A minibinder against an archaeal 8-oxo-dGTP diphosphatase

A histidine at the start of a helix marks this site on the 8-oxo-dGTP diphosphatase of a Candidatus Bathyarchaeota archaeon, with a loop and a stretch of sheet nearby. The binder has 70 residues. Every structure and outcome here is a computed prediction, and none has been measured at the bench.

Target: MLKTVETVSFLLIKDSKILVERRRKYRINDPGAIVVPGGHVDPGETHIEAVKRELLEEVGVDCDSFRFFDRMLCESDTEYQMNSWYICESWKGKPVVTEAEEIFYLGGDELDKLSLVYDRKVISRLFREEIVPKSNYL

Starting binder: MKYDPDKYLLEVLYYPATNNAFVLVYEQDENGLPWLIDEYEEIAEVVAEEFGVDVEELRENGAIEVRPRR

A model of the two together, with the target as the first chain:
């Protein structure tokens, strides 16, 4: 029976786009996948502590202000992940690749590039509700 | 009251689409480290009243931590 663990993802929004990563193809879970970055909540950590730590570890960005956005049960090959997505507010610095193969920004018209259905659902909602559309013809 | 906020550390996560909050309930060990023991969902105003949380702050920040008094 697969164990359920708590995981977190961070949402860095810049210029109406969202930061994503391509996982290295030698990873056990989701090799080569394009995903919203994040990781496990470590033992003895709250969600906010974990997301701040993951943000610094994964992309070298410091942030003290997070807003909960969404939460859903996600299935991987090795475990169930109860994942929570947090919007990073007032963050500083330029994200840099550390452990991922690459990091880059996706626009709202590129969501089919996200490899995982739950990221696509959440990010679709993010673009609908949090990122103002640039319609200028109505 | 399901969980006494003077005994448990809580993370309250606001969900605007439903106006609900997820409540993550932690017990702190002898070293003060939080260990998740339960989670549930309830109407944001009910959670805010139950745990003494400012609902306006919760909606604005999307998440609030409630620490037990020591």
């Amino acid at each position: 029976m697969l164990k359920t663990v708590e995981t977190v993802s961070f949402l860095l929004i810049k210029d109406s786009k969202i930061l994503v990563e391509r996982r290295r193809k030698y990873r056990i879970n989701d090799p080569g996948a394009i995903v919203v970055p994040g990781g496990h909540v470590d033992p003895g950590e709250t969600h906010i502590e974990a997301v701040k730590r993951e943000l610094l570890e994964e992309v070298g960005v410091d942030c003290d202000s997070f807003r909960f956005f969404d939460r859903m049960l996600c299935e991987s090959d090795t475990e169930y992940q109860m994942n929570s997505w947090y919007i990073c507010e007032s963050w500083k610095g330029k994200p840099v690749v550390t452990e991922a193969e690459e990091i880059f920004y996706l626009g709202g018209d590129e969501l089919d590039k996200l490899s995982l259905v739950y990221d696509r659902k959440v990010i679709s909602r993010l673009f609908r509700e949090e990122i103002v559309p640039k319609s200028n013809y109505l | 009251m399901k969980y006494d906020p003077d005994k448990y550390l809580l993370e309250v996560l606001y969900y605007p689409a439903t106006n609900n909050a997820f409540v993550l309930v932690y017990e702190q060990d002898e070293n003060g480290l939080p260990w998740l023991i339960d989670e549930y969902e309830e109407i944001a105003e009910v959670v805010a009243e139950e745990f003494g949380v400012d609902v306006e702050e919760l909606r604005e920040n999307g998440a609030i931590e409630v620490r037990p008094r020591r």

Trial 1. The binder is altered by Glu11Leu, and its predicted grip loosens. On the first strand, Glu11 lies against the target's Thr46 and His47, hydrogen bonding to Thr46 and the backbone of His47 and Ile48. A carboxylate suits the exposed amides at the start of a helix. Leucine cannot make those bonds, which probably explains why the variant has no reliable pose.

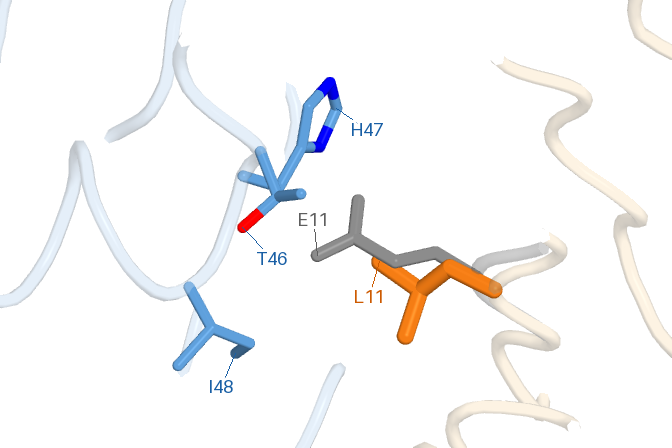
Glu11Leu overlaid on the earlier pose by Thr46, His47 and Ile48, with the old side chain gray, the new one orange and target residues blue. These views use one predicted model apiece and draw its polar contacts as dashes; the text counts only contacts that most of the models share.

Trial 2. The verdict on Leu9Asn/Tyr26Asn/Pro34Thr is reduced predicted binding. Tyr26 rests on the target's Thr46, Leu9 grazes it, and Pro34 covers the loop from Gly44 to Thr46. The variant cannot be placed with confidence. Three polar replacements may strip too much nonpolar cover from this loop, though their effects cannot be separated.

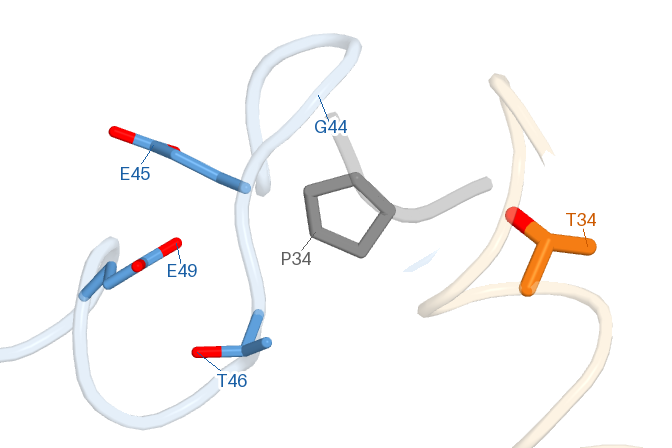
Pro34Thr overlaid on the earlier pose, with target Gly44, Glu45, Thr46 and Glu49.

Trial 3. For Trp35Tyr/Glu60Gln, computed affinity improves on the running best. On the third strand, Trp35 reaches only the target's Pro43, whereas tyrosine also meets Gly44, and the binder's Pro34 gains a backbone hydrogen bond to Gly44. Helix position 60 only brushes target Arg67 either way. The smaller ring may let the strand settle closer, but it is not tested alone. Both substitutions are kept.

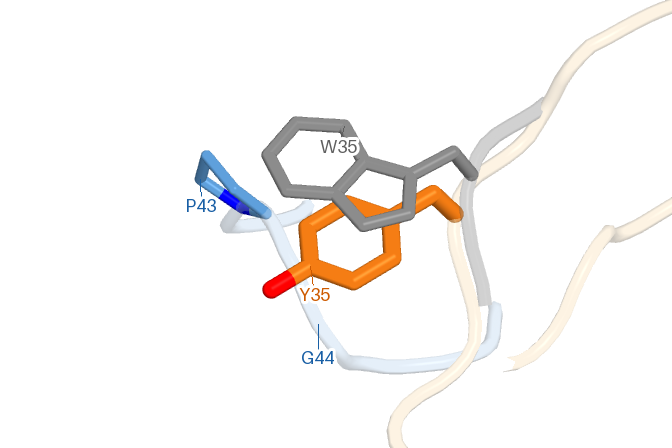
Trp35Tyr beside target Pro43 and Gly44.

Trial 4. Under Pro34Ala/Asn61Arg, modelled binding is better. Alanine gives up proline's packing on the target loop but retains the backbone hydrogen bonds now present to Gly44 and Glu45. Arg61, like the asparagine, skims target Phe66 and Arg67, and adds a faint touch on Phe68. These contacts do not explain the gain. Both substitutions carry forward.

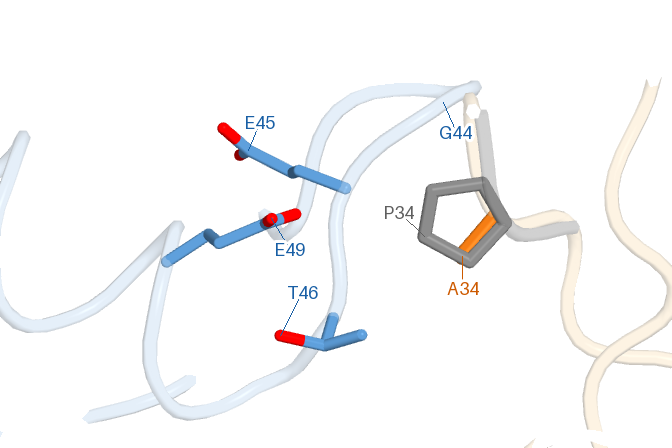
Pro34Ala with target Gly44, Glu45, Thr46 and Glu49.

Trial 5. Once Leu24Asp/Glu65Gln is made, the binder is expected to hold far more loosely than the running best. Leu24, on the second strand, sits against the target's His47, while Glu65 hardly reaches Thr46. No dependable pose remains. Putting a short, charged side chain into a packed position is the likelier cause.

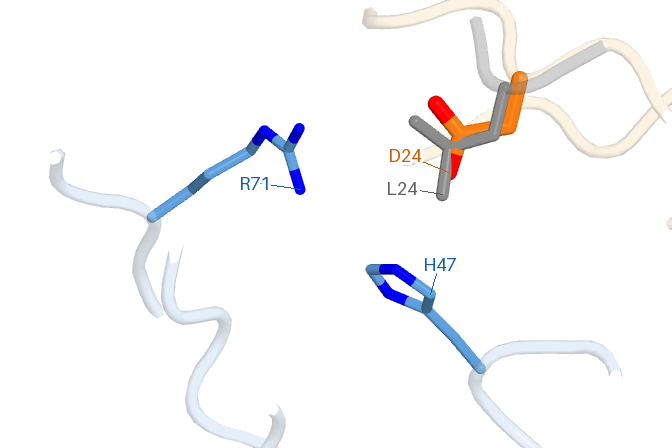
Leu24Asp overlaid on the earlier pose, with target His47 and Arg71.

Trial 6. Against the running best, Leu13Met/Glu39Leu/Arg61Tyr is predicted to make a much poorer binder. Leu13 nestles against the target's Phe68 and Tyr86. Glu39 forms a salt bridge with target Arg71, despite the like charge of Glu6 nearby, and Arg61 is peripheral. The placement becomes uncertain, perhaps because the salt bridge goes just as a more flexible side chain enters the aromatic patch.

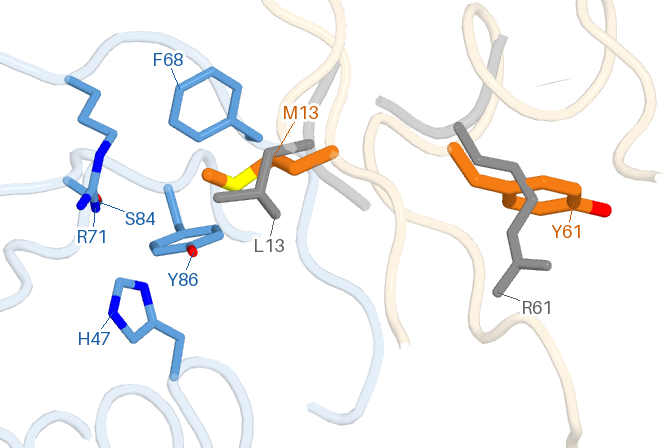
Leu13Met and Arg61Tyr overlaid on the earlier pose, with target His47, Phe68, Arg71 and Tyr86.

Trial 7. The binder takes Tyr15Phe, and its modelled grip weakens sharply. Tyr15 lies on the target's Phe68 and Asp70 and, in the running best, hydrogen bonds to Asp70. Phenylalanine lacks only the hydroxyl, yet no convincing pose survives. This points to the hydrogen bond as an anchor.

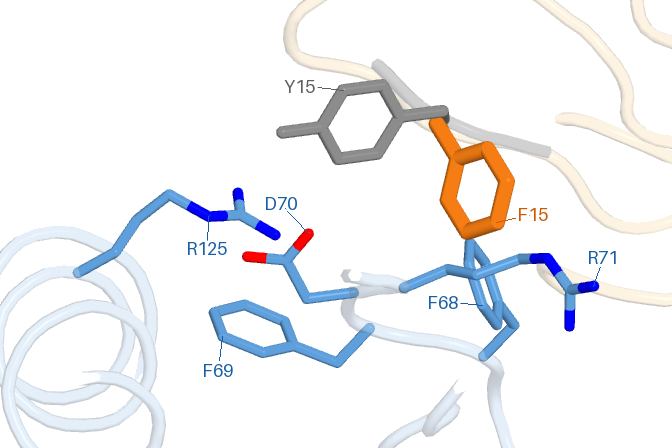
Tyr15Phe overlaid on the earlier pose, with target Phe68, Phe69, Asp70, Arg71 and Arg125.

Trial 8. The prediction for Ala63Val is improved binding. On the fourth strand, alanine scarcely reaches the target's Phe66 and Phe68, whereas valine packs against Ile48 and Arg67. The binder's Leu9 also settles onto Thr46, and Glu65 gains a hydrogen bond to it. Valine suits a strand, and its extra methyl groups appear to fill a gap. It joins the running best.

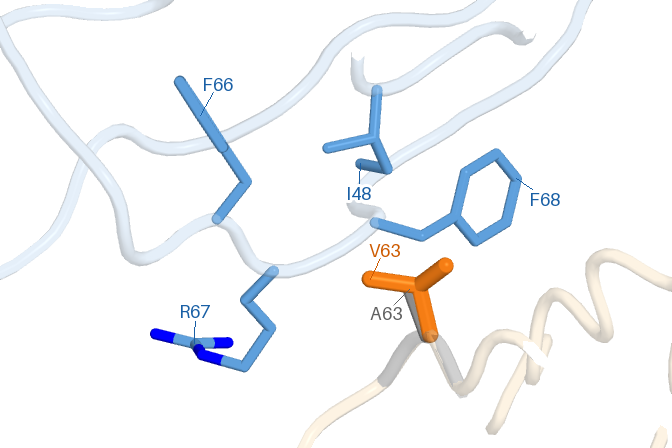
Ala63Val among target Ile48, Phe66, Arg67 and Phe68.

Trial 9. With Leu33Lys/Glu39Asp, computed affinity falls far below the running best. Lys33 rests on the target's Gly44 as leucine does, but Asp39 loses the salt bridge to Arg71, presumably being too short. The binder's Leu13 picks up Arg71, while Phe22 leaves Phe68, and Leu9 and Glu65 lose their hold on Thr46. The contacts cast more suspicion on the aspartate.

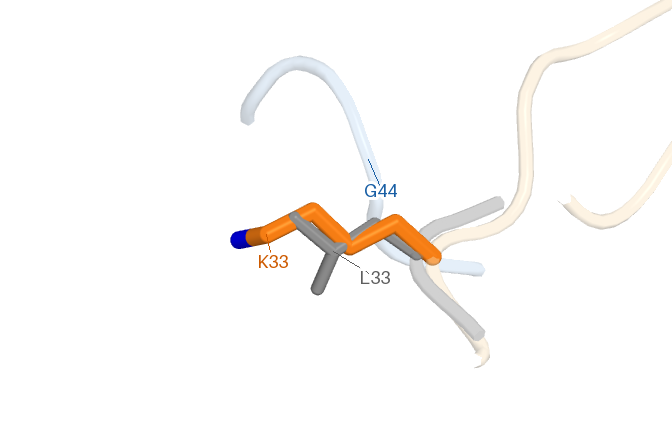
Leu33Lys beside target Gly44.

Trial 10. Under Ala34Tyr/Tyr35Trp, predicted binding is much worse. Position 34 loses its backbone hydrogen bonds to the target's Gly44 and Glu45 and now only grazes them. Trp35 keeps Pro43 but not Gly44, which the binder's Leu33 also leaves. Together, the bulkier side chains seem to hold the strand off the loop.

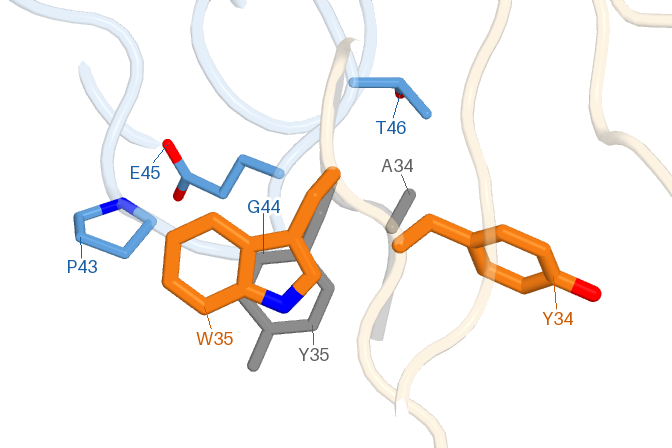
Ala34Tyr and Tyr35Trp along the target loop from Pro43 to Thr46.

Trial 11. Once Glu11Leu/Tyr14Phe/Glu39Asn is made, the expected hold is far looser, with no trustworthy pose. Tyr14 has only marginal contact with the target's Phe68. The other substitutions remove the carboxylates that meet the start of the target helix and Arg71. Glu11Leu is already unfavorable alone, and losing the salt bridge may compound it.

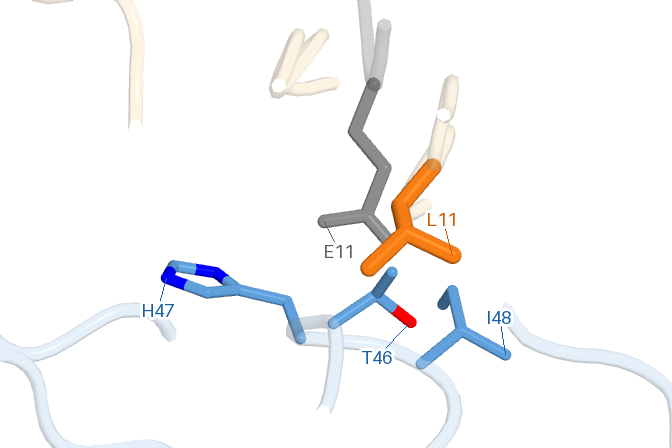
Glu11Leu overlaid on the earlier pose, with target Thr46, His47 and Ile48.

Trial 12. Phe22Arg/Leu24Ile is predicted to leave a much poorer binder than the running best. Phe22 packs against the target's Phe68 and Arg71, and Leu24 against His47, but neither replacement keeps a stable contact. The binder shifts, its Tyr15 coming off Asp70 and its Glu65 losing the bond to Thr46. Arginine may be repelled by Arg71, and isoleucine's branching may fit poorly.

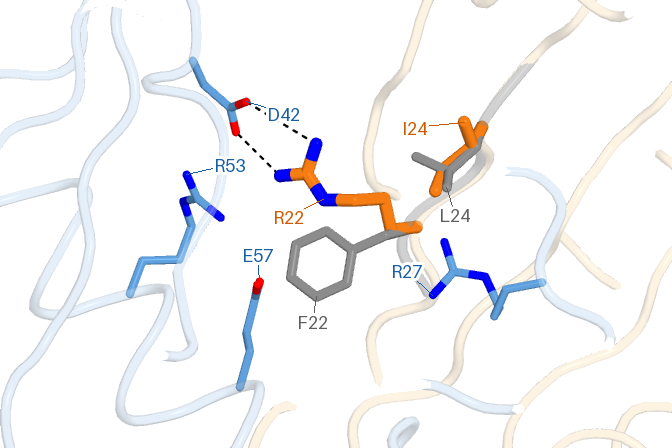
Phe22Arg and Leu24Ile, with the old binder overlaid on the new pose, near target Arg27, Asp42, Arg53 and Glu57.

Trial 13. The binder receives Glu11Asn/Leu13Val/Ala34Trp, and its computed grip slackens greatly. No credible pose is found. Asparagine is shorter than the glutamate bonded to the target helix and lacks its charge, valine has less reach toward target Phe68 and Tyr86, and tryptophan adds bulk where the backbones pair. Any of these could be responsible.

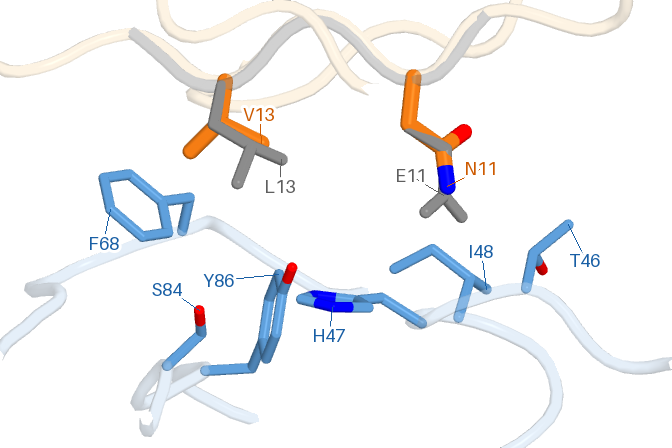
Glu11Asn and Leu13Val overlaid on the earlier pose, with target Thr46, His47, Ile48, Phe68 and Tyr86.

Trial 14. The verdict on Leu9Ala/Ala17Pro/Leu33Lys is stronger predicted binding. Loop position 17, previously without a lasting contact, now sets a proline against the target's Arg125, and Lys33 stays on Gly44. Ala9 no longer reaches Thr46, and the binder's Glu65 loses its bond there. Proline may help by stiffening the loop and widening the interface, though its share is unknown. Lysine's presence here further implicates Glu39Asp in trial 9. All three substitutions are kept.

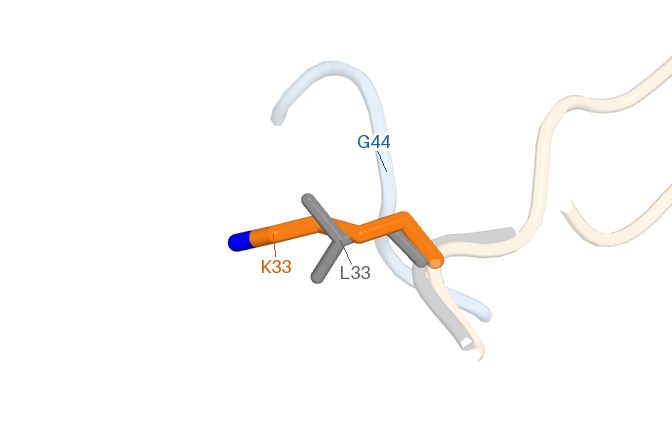
Leu33Lys next to target Gly44.

Trial 15. For Gln28Leu/Val66Ile, modelled affinity rises above the running best. Neither strand position holds a contact with the target before or after. The only new feature is the binder's Glu39 again lying near the like charge of target Glu6, so the contacts leave the gain unexplained. Both substitutions carry forward.

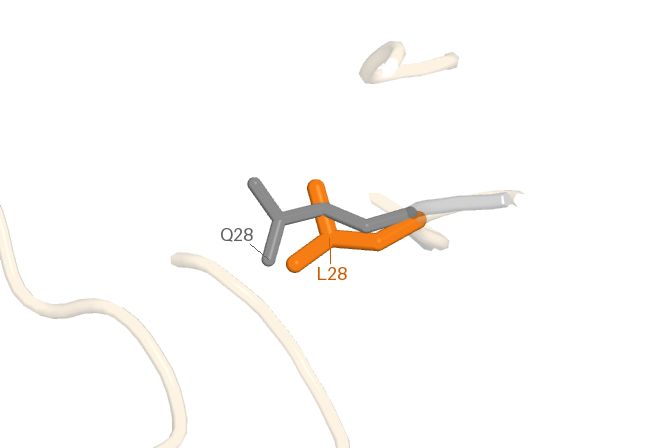
Gln28Leu, with no target residue close enough to be drawn.

Trial 16. Under Leu13Ile/Tyr26Arg, predicted binding is far worse, and the pose becomes uncertain. Leu13 fits against the target's Phe68 and Tyr86, while Tyr26 covers Thr46 and by now hydrogen bonds to the backbone of His47. Isoleucine changes the shape of the first contact, and arginine may be ill suited to the partial positive charge at the start of a helix. Neither is tested alone.

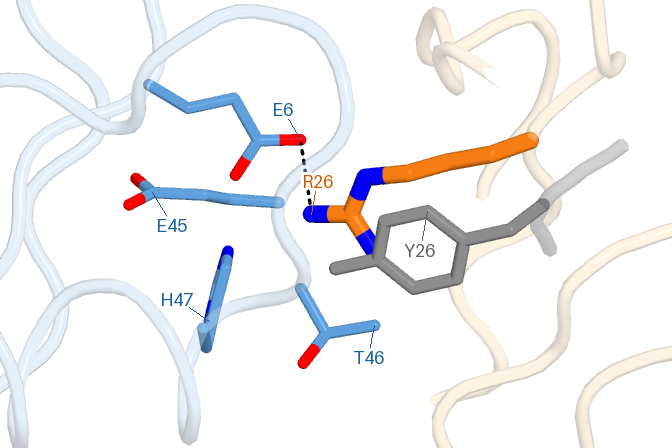
Tyr26Arg overlaid on the earlier pose, with target Glu6, Glu45, Thr46 and His47.

The best design overall comes from trial 15. It has a confidently modelled interface and is predicted to bind far better than the start.

Final binder: MKYDPDKYALEVLYYPPTNNAFVLVYELDENGKAYLIDEYEEIAEVVAEEFGVDVEELRQRGVIEIRPRR

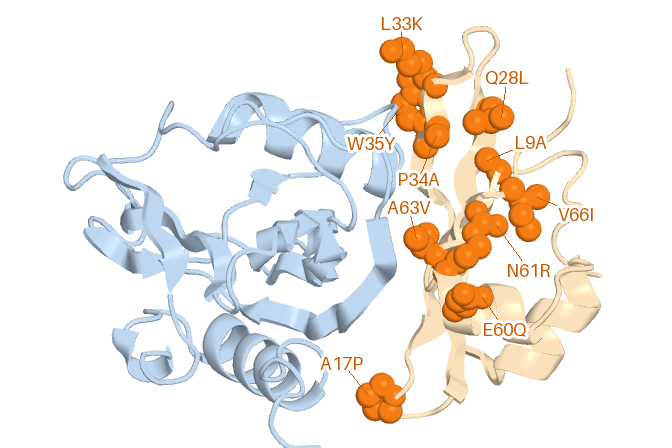
The final complex, with the target pale blue, the binder pale orange and side chains that differ from the start as orange spheres.

The predictions favor a binder with two polar anchors, each supported by a single substitution: Glu11 at the target's Thr46, His47 and Ile48, and Tyr15 at Asp70. Around them, they favor nonpolar packing, with Leu13 and Phe22 on target Phe68, Leu24 on His47 and Val63 on Ile48. Tyr26 offers the start of the target helix both a ring and a hydrogen bond, and Glu39 has the length and charge for Arg71. The target loop from Pro43 to Glu45 appears to suit a close strand bearing Ala34 and Tyr35, while Pro17 adds contact with Arg125. Apart from Val63, these preferences rest on grouped substitutions and are less certain.

The predictions disfavor removing Glu11's carboxylate or Tyr15's hydroxyl. More tentatively, they argue against shortening or neutralizing Glu39, replacing Leu13 or Leu24 even conservatively, putting charge at binder positions 22, 24 or 26, and crowding position 34 with a large aromatic ring.